# Side chains at the interface of a monooxygenase minibinder

The target is an antibiotic biosynthesis monooxygenase from Gammaproteobacteria.

Target sequence: MSEITLQGYILVPEEDLAAVVAELPMHIALTLQESGCKAFEVTQDSGDARIFRVYEKFSNRSAFEAHQSRVEGSLWGSITANAERHYDISEGS

Starting minibinder: MSRVRRRALYAAKRAARFVREARKRLKKIKNKKKRKKISYLLSRLEESAEMLKKMAESGDERAEMFLEQFIEMFENLQEYIRDKEAQ

Predicted complex (target, then binder):
């Protein structure tokens, strides 16, 4: 089974920034506890506060899909619903 | 890991103190929308600090990565909340 890597960024509407920043640590903590999560990093861009750069790695596609399903039902999922997502997803280590 | 554990527990304690003090100040804010916004942010920060503490106490190997991200978020929220309180 091949590792799944997601990297890119999200662009968050300015009115949602504080809520996203406030929920980000919990989102990271919950993701890091997921089975198969190998790496999970989210960093707010120093040049544009609306941009959060994302790097994720999961041991296989099943773990990645389980993560996506949990996010869809989470508080993070709801507060980032209006964010633009710009991701590259690749399979293979 | 003992160094990361101590740093994490210290950061969580600082955040908890900030939340307690900010909640005292919150009682004096008359604007309902501002009060609700700040209260929400403080609740999220408090829960995140408790998670950091739990990860550190359990010896979770991922605690260092989380700690660095938590510190950055905490400093950002401190500035934001204090700015909102001053408006």
């Amino acid at each position: 089974m091949s590792e799944i890597t997601l990297q890119g960024y999200i662009l968050v509407p300015e009115e949602d920034l504080a809520a996203v920043v406030a929920e980000l640590p919990m989102h990271i903590a919950l993701t890091l506890q997921e089975s198969g999560c190998k790496a999970f990093e989210v960093t707010q861009d120093s040049g544009d506060a609306r941009i959060f750069r994302v790097y994720e790695k999961f041991s296989n596609r099943s773990a990645f899909e389980a993560h996506q399903s949990r996010v869809e039902g989470s508080l993070w999922g709801s507060i980032t619903a209006n964010a633009e997502r710009h991701y590259d997803i690749s399979e293979g280590s | 890991m003992s160094r990361v554990r101590r740093r994490a527990l210290y950061a969580a304690k600082r955040a908890a103190r900030f939340v307690r003090e900010a909640r005292k100040r919150l009682k004096k804010i008359k604007n309902k929308k501002k009060r609700k916004k700040i209260s929400y942010l403080l609740s999220r920060l408090e829960e995140s600090a408790e998670m950091l503490k739990k990860m550190a106490e359990s010896g979770d190997e991922r605690a260092e990565m989380f700690l660095e991200q938590f510190i950055e978020m905490f400093e950002n929220l401190q500035e934001y909340i204090r700015d909102k309180e001053a408006q």

Every structure and change in binding we discuss is a model's prediction, not a laboratory measurement.

## S48T

We begin on the binder's second helix, where Ser48 rests against the target's Pro25 and hydrogen-bonds to the backbone of its Met26. Putting threonine here is predicted to weaken binding. Thr48 still touches Pro25, but the hydrogen bond is gone. The extra methyl group may be awkward where the two proteins come so close. The starting design remains the running best.

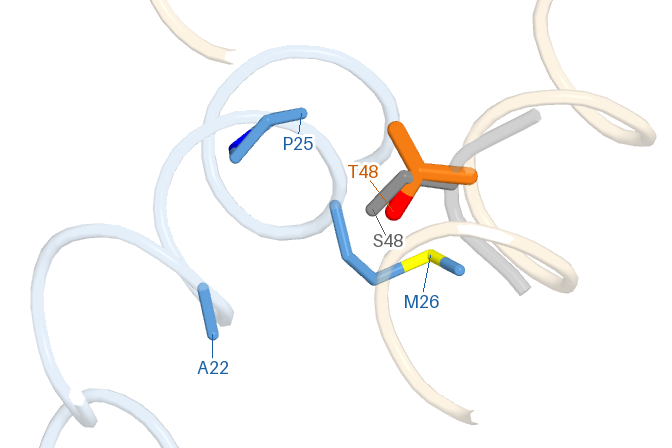
S48T, with the old side chain in gray, the new one in orange, and the target's Ala22, Pro25 and Met26 in blue. Only one of the repeated predictions is pictured each time, with dashes for its possible hydrogen bonds; the text goes by what most predictions agree on, which may be fewer bonds.

## Y40H

Two turns earlier on that helix, the binder's Tyr40 lies against the target's Ala19. With histidine in its place, the variant is far less likely to bind, by the model, which cannot settle on a placement for it. We have no trustworthy new contacts to read, but a smaller, more polar ring plausibly makes a poorer cover for an alanine methyl group.

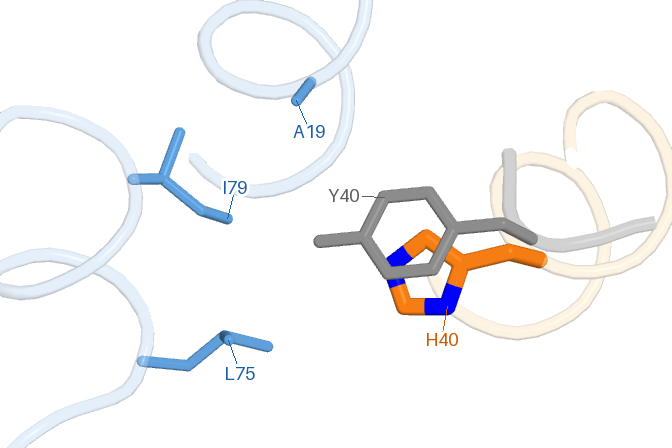
Y40H beside the target's Ala19, Leu75 and Ile79.

## Y40T

Now the same tyrosine, with its contact to the target's Ala19, becomes threonine. We expect a much weaker binder, and its position on the target is again uncertain. Threonine keeps a hydroxyl group but has neither the reach nor the flat face of tyrosine, so the hydroxyl alone does not seem to be enough.

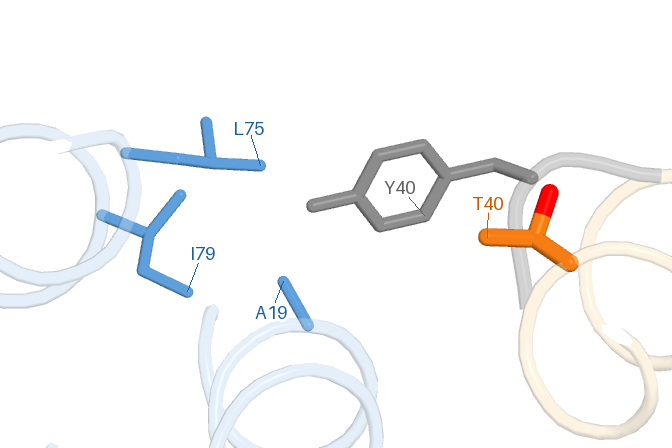
Y40T, shown with target residues Ala19, Leu75 and Ile79.

## F66H

On the binder's third helix, Phe66 nestles against the target's Pro25, Ile28 and Ala29. Exchanging it for histidine is predicted to weaken binding sharply, and no reliable arrangement of the complex emerges. Those target side chains are all nonpolar. They offer histidine's ring nitrogens no hydrogen-bond partner, which probably makes it costly to bury.

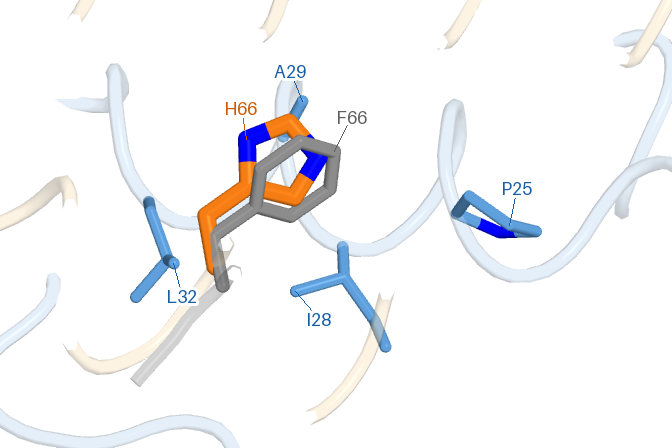
F66H among the target's Pro25, Ile28, Ala29 and Leu32.

## Y40R

We return to the binder's Tyr40, over the target's Ala19, and try arginine. By the model, binding becomes much less likely, and the docking is too uncertain to interpret. Arginine has length, but it is flexible and charged. Taken with histidine and threonine, it suggests that the starting design relies on a large, uncharged aromatic ring here.

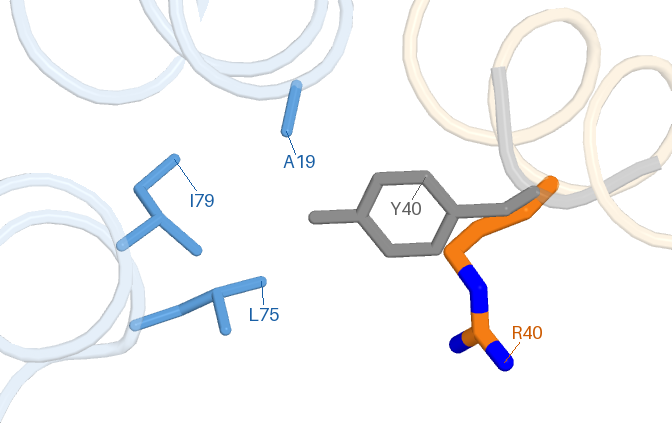
Y40R near Ala19, Leu75 and Ile79 of the target.

## L77I

The binder's Leu77, on the third helix, meets the target's Val21 and Ala22. Its isomer isoleucine is expected to make a far weaker binder, one the model cannot place with confidence. Size and hydrophobicity hardly change, so shape is the likely issue. Isoleucine branches next to the backbone and may not fill the space that leucine's forked tip reaches.

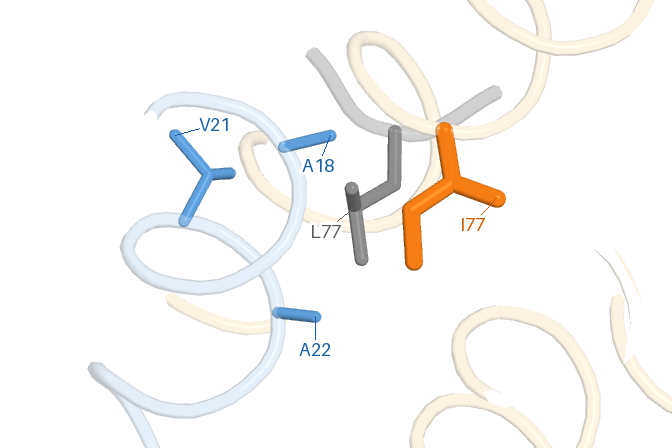
L77I facing the target's Ala18, Val21 and Ala22.

## R44V

Arg44, on the binder's second helix, lies along the target's Ala22 and forms a salt bridge with its Glu23. Valine at this position brings a steep drop in predicted binding and leaves the binder's placement in doubt. A short, neutral side chain cannot pair with glutamate, and losing that pairing is a reasonable explanation.

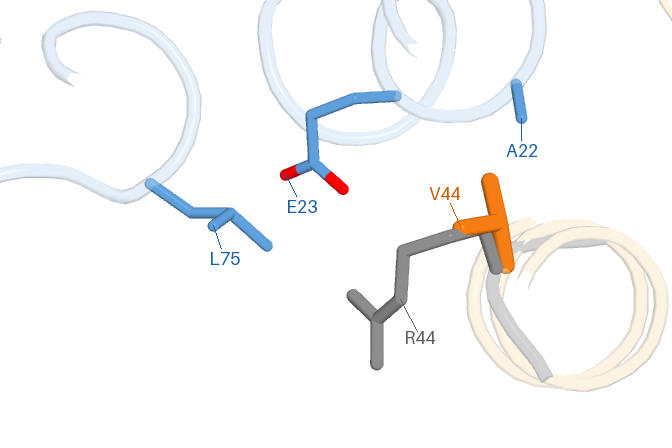
R44V, laid onto the earlier design's pose, with the target's Ala22, Glu23 and Leu75.

## L77A

Next we trim the binder's Leu77, the partner of the target's Val21 and Ala22, to alanine. This variant is predicted to bind more weakly. Ala77 makes no lasting contact, and other residues shift. The binder's Tyr40 moves from the target's Ala19 to Ala22, its Leu41 leaves Ala18, and its Arg62 picks up Gln33.

The penalty is smaller than with isoleucine. Perhaps the interface adjusts to a gap more easily than to a side chain of ill-fitting shape.

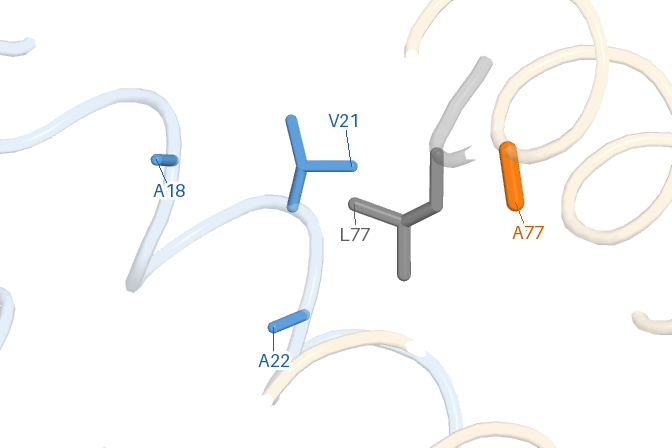
L77A with Ala18, Val21 and Ala22 of the target.

## F66W

Here tryptophan replaces the binder's Phe66, which covers the target's Pro25, Ile28 and Ala29. The variant is less likely to bind, by the model, though the drop is milder than with histidine. Its docking is also unresolved. We can only infer that tryptophan preserves the hydrophobic character of the site while being too bulky to sit as phenylalanine does.

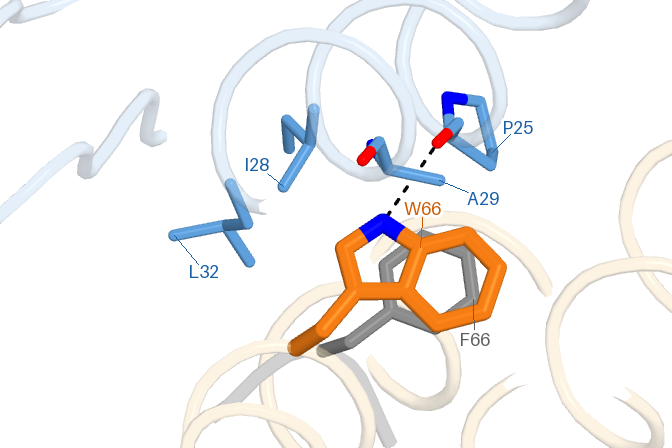
F66W against the target's Pro25, Ile28, Ala29 and Leu32.

## R44F

The binder's Arg44, which touches the target's Ala22 and pairs with Glu23, now becomes phenylalanine. A much weaker binder is expected, with no dependable picture of the complex. Phenylalanine supplies bulk that valine lacks, yet both lose heavily, which points to the missing charge. The running best is still the starting design.

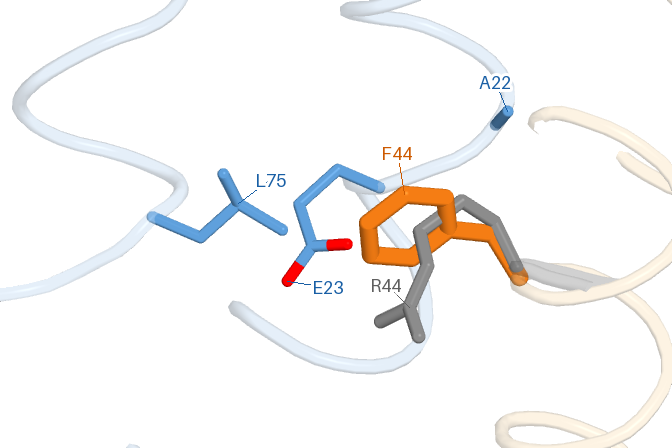
R44F, laid onto the earlier design's pose, beside target residues Ala22, Glu23 and Leu75.

## R62K

In the loop before the binder's third helix, Arg62 leans on the target's Leu32 and hydrogen-bonds to the backbone at Leu32 and Cys37. Changing it to lysine is predicted to strengthen binding. Lys62 keeps these contacts, and the binder's Gln69 gains a hydrogen bond to the backbone of the target's Val42.

Leu32 lies near the end of a target helix, where free carbonyl oxygens can welcome a positive group. Lysine's compact tip may fit there more neatly and let the neighboring binder helix settle. R62K becomes the running best, and we build on it.

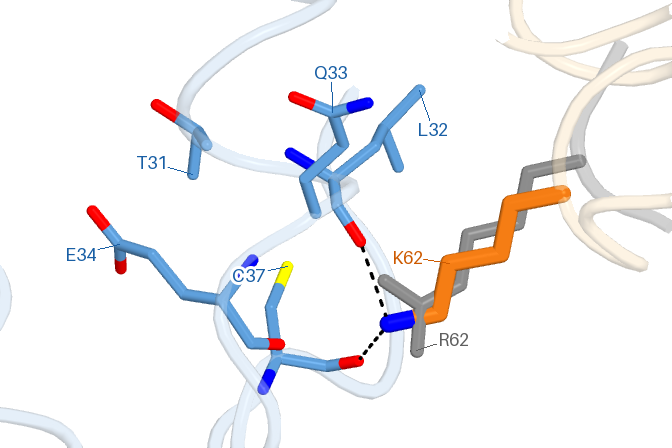
R62K with the target's Thr31, Leu32, Gln33, Glu34 and Cys37.

## N31S

Asn31 sits in a binder loop and has no persistent contact with the target. Serine in its place is predicted to weaken binding. Ser31 does not engage the target either, so the contacts leave this result unexplained. We keep asparagine.

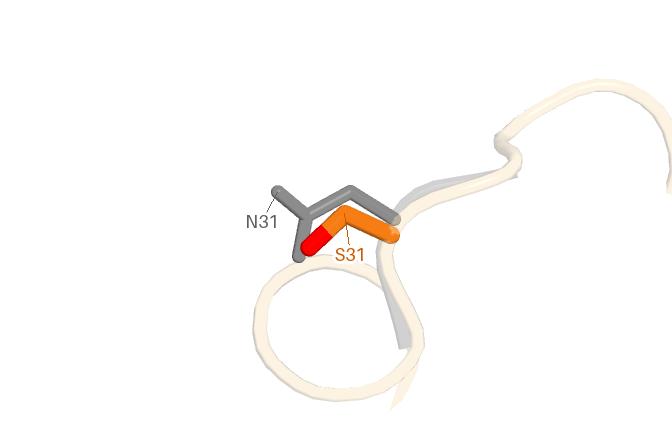
N31S, with no target residue close enough to be drawn.

## E47F

Glu47, on the binder's second helix, only grazes the target's Met26. With phenylalanine here, the model finds the variant far less likely to bind. The new ring does settle against Met26, normally an agreeable pairing, so that contact does not account for the loss. The glutamate may contribute through its charge or by supporting its own helix. An added contact need not mean a better interface.

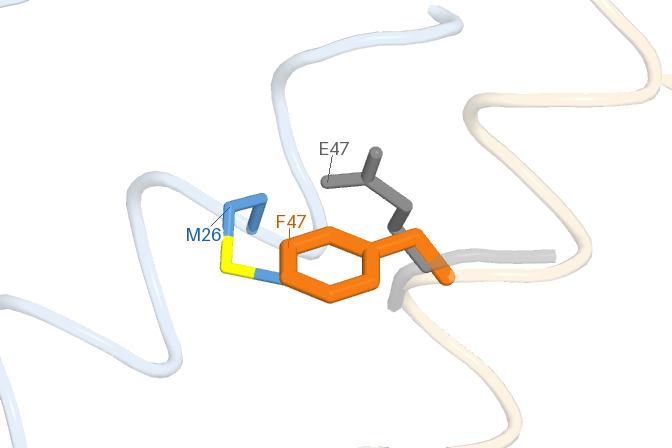
E47F next to the target's Met26.

## R44S

This variant puts serine in place of the binder's Arg44, the residue that spans the target's Ala22 and Glu23. Predicted binding weakens greatly. Ser44 still touches Ala22, but the salt bridge disappears. The binder's Tyr40 gains contact with Ala22 while its Leu77 loses it, and its Leu41 lets go of the target's Ala18.

Valine, phenylalanine and serine differ widely in size and polarity, but none has a long, positive side chain to offer Glu23. That is probably what this position needs.

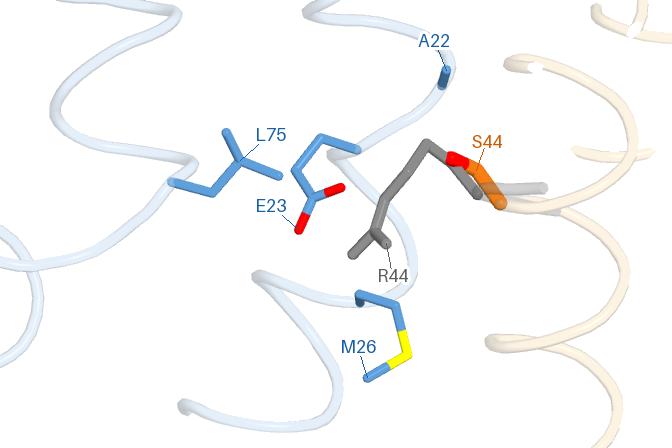
R44S with Ala22, Glu23, Met26 and Leu75 of the target.

## Q69F

In the running best, Gln69 on the third helix touches the target's Ile28 and Glu41 and hydrogen-bonds to the backbone of its Phe40 and Val42. Replacing it with phenylalanine is expected to give a much weaker binder.

Phe69 keeps only the contact with Ile28. Elsewhere, the binder's Leu41 comes off the target's Ala22, its Ser48 comes off Pro25, and its Lys62 loses the bond to Cys37. Glutamine's amide can both donate and accept hydrogen bonds along the edge of a target strand. A phenyl ring cannot, and its bulk may also push the binder out of position.

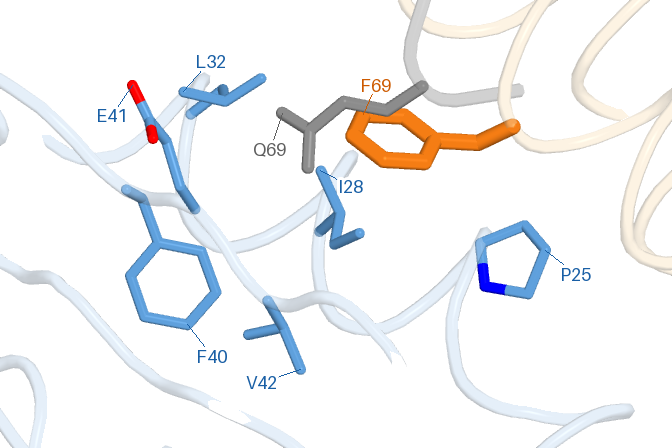
Q69F amid the target's Pro25, Ile28, Leu32, Phe40, Glu41 and Val42.

## S48M

The binder's Ser48, which in the running best simply rests on the target's Pro25, now grows to methionine. By the model, the variant is much less likely to bind, and it finds no convincing position on the target. Threonine is a little larger than serine and costs something, while methionine is considerably larger and costs more. Lack of room would explain both.

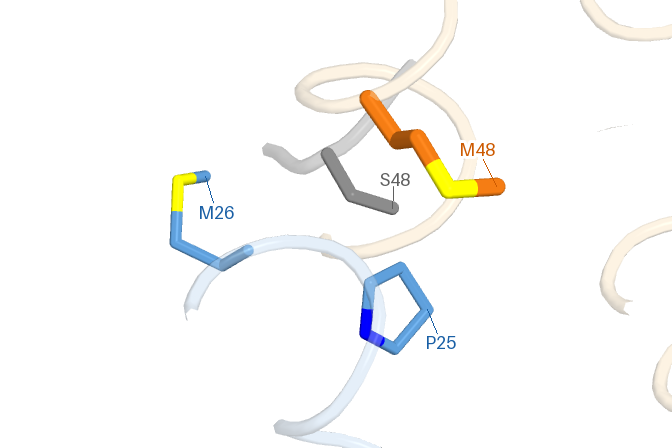
S48M beside the target's Pro25 and Met26.

## E72R

Glu72, on the binder's third helix, has no regular partner on the target. Reversing its charge with arginine is predicted to strengthen binding. Arg72 just brushes the target's Val42 and Thr43, which seems too little to explain the gain alone. The target is acidic overall, with Glu41 on this same strand, so trading a negative charge for a positive one may help at a distance. The running best is now R62K+E72R.

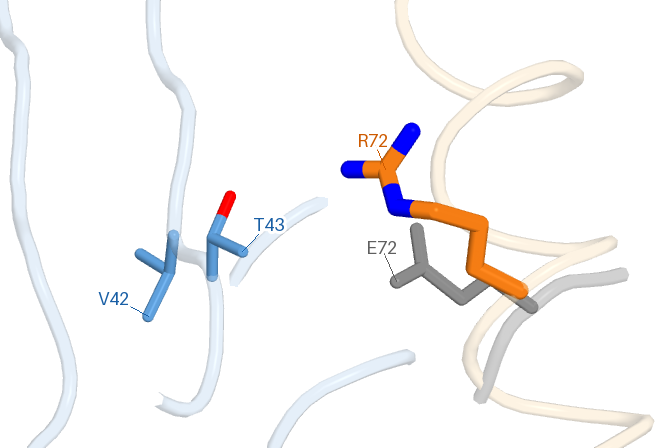
E72R near the target's Val42 and Thr43.

## R72L

We then change that new arginine, with its light touch on the target's Val42 and Thr43, to leucine. The expected result is a far weaker binder. Leu72 makes no sustained contact, and the binder's Gln69 loses its hydrogen bond to the backbone of the target's Phe40. Leucine is neutral, so avoiding a negative charge is apparently not enough. Arginine's reach and positive, polar tip probably matter in themselves, and it stays.

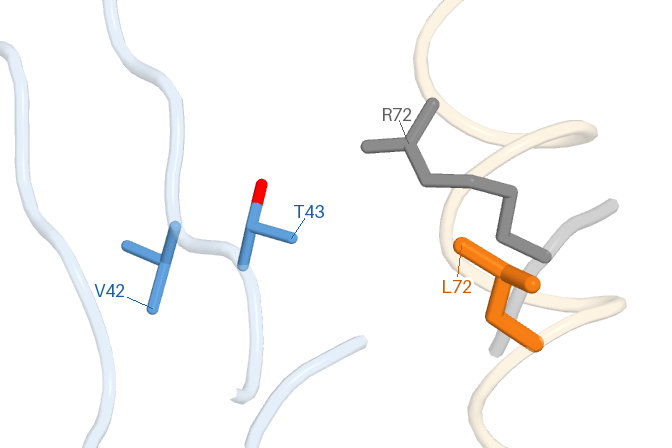
R72L with target residues Val42 and Thr43.

## M73I

Next door, the binder's Met73 lies against the target's Leu24, Pro25 and Ile28. With isoleucine, the variant is more likely to bind, by the model. Ile73 keeps Leu24 and Pro25 and trades Ile28 for Val21. Farther along the helix, the binder's Asn76 gains a hydrogen bond to the target's Gln44, and its Tyr80 gains contact with Leu17 and Val21. The binder's Lys62 gives up a backbone bond to the target's Glu34.

A shorter, stiffer side chain may let this end of the helix sit closer. Isoleucine is disfavored at binder position 77, so its value evidently depends on local shape. M73I joins the running best.

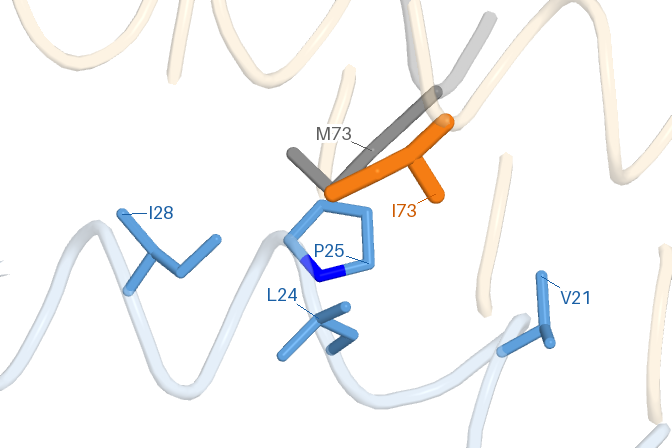
M73I facing the target's Val21, Leu24, Pro25 and Ile28.

## What this target wants from a binder

The best design overall is R62K+E72R+M73I. It is predicted to bind much more strongly than the starting design, and the model is confident in its interface.

Final sequence: MSRVRRRALYAAKRAARFVREARKRLKKIKNKKKRKKISYLLSRLEESAEMLKKMAESGDEKAEMFLEQFIRIFENLQEYIRDKEAQ

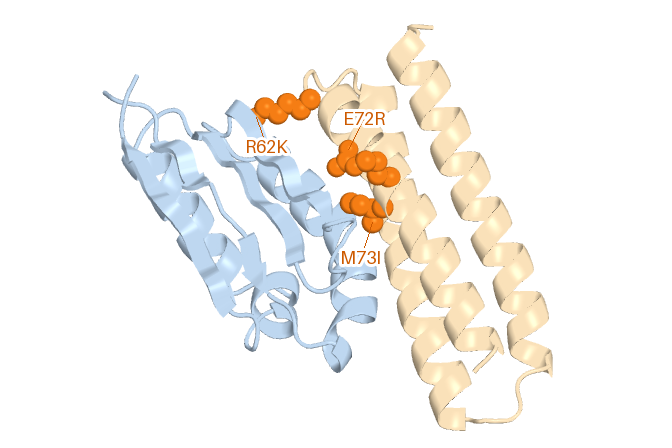
The final complex, with the target in pale blue, the binder in pale orange, and the side chains that differ from the start as orange spheres.

The predictions favor a closely fitted hydrophobic center over the target helix that presents Val21, Ala22, Leu24, Pro25, Ile28 and Ala29. On the binder, that means phenylalanine at 66, isoleucine at 73 and leucine at 77, with a small serine at 48 against Pro25. The binder's Leu41, Met51, Met55, Met65 and Tyr80 extend the packing, although no variant tests them.

Around that center, the predictions favor specific polar partners. The binder's Arg44 pairs with the target's Glu23, and its Lys62 bonds to the backbone at Leu32 and Cys37. Along the target's strand, the binder's Gln69 bonds to the backbone at Phe40 and Val42, its Arg72 now bonds to Thr43, and its Asn76 and Tyr80 both bond to Gln44.

The model argues against removing the positive charge at binder position 44, enlarging 48, reshaping 66 or 77, and putting hydrophobic side chains in place of the polar ones at 47, 69 and 72. It also favors keeping the binder's Tyr40 and Asn31, even though neither is among the final design's contacts.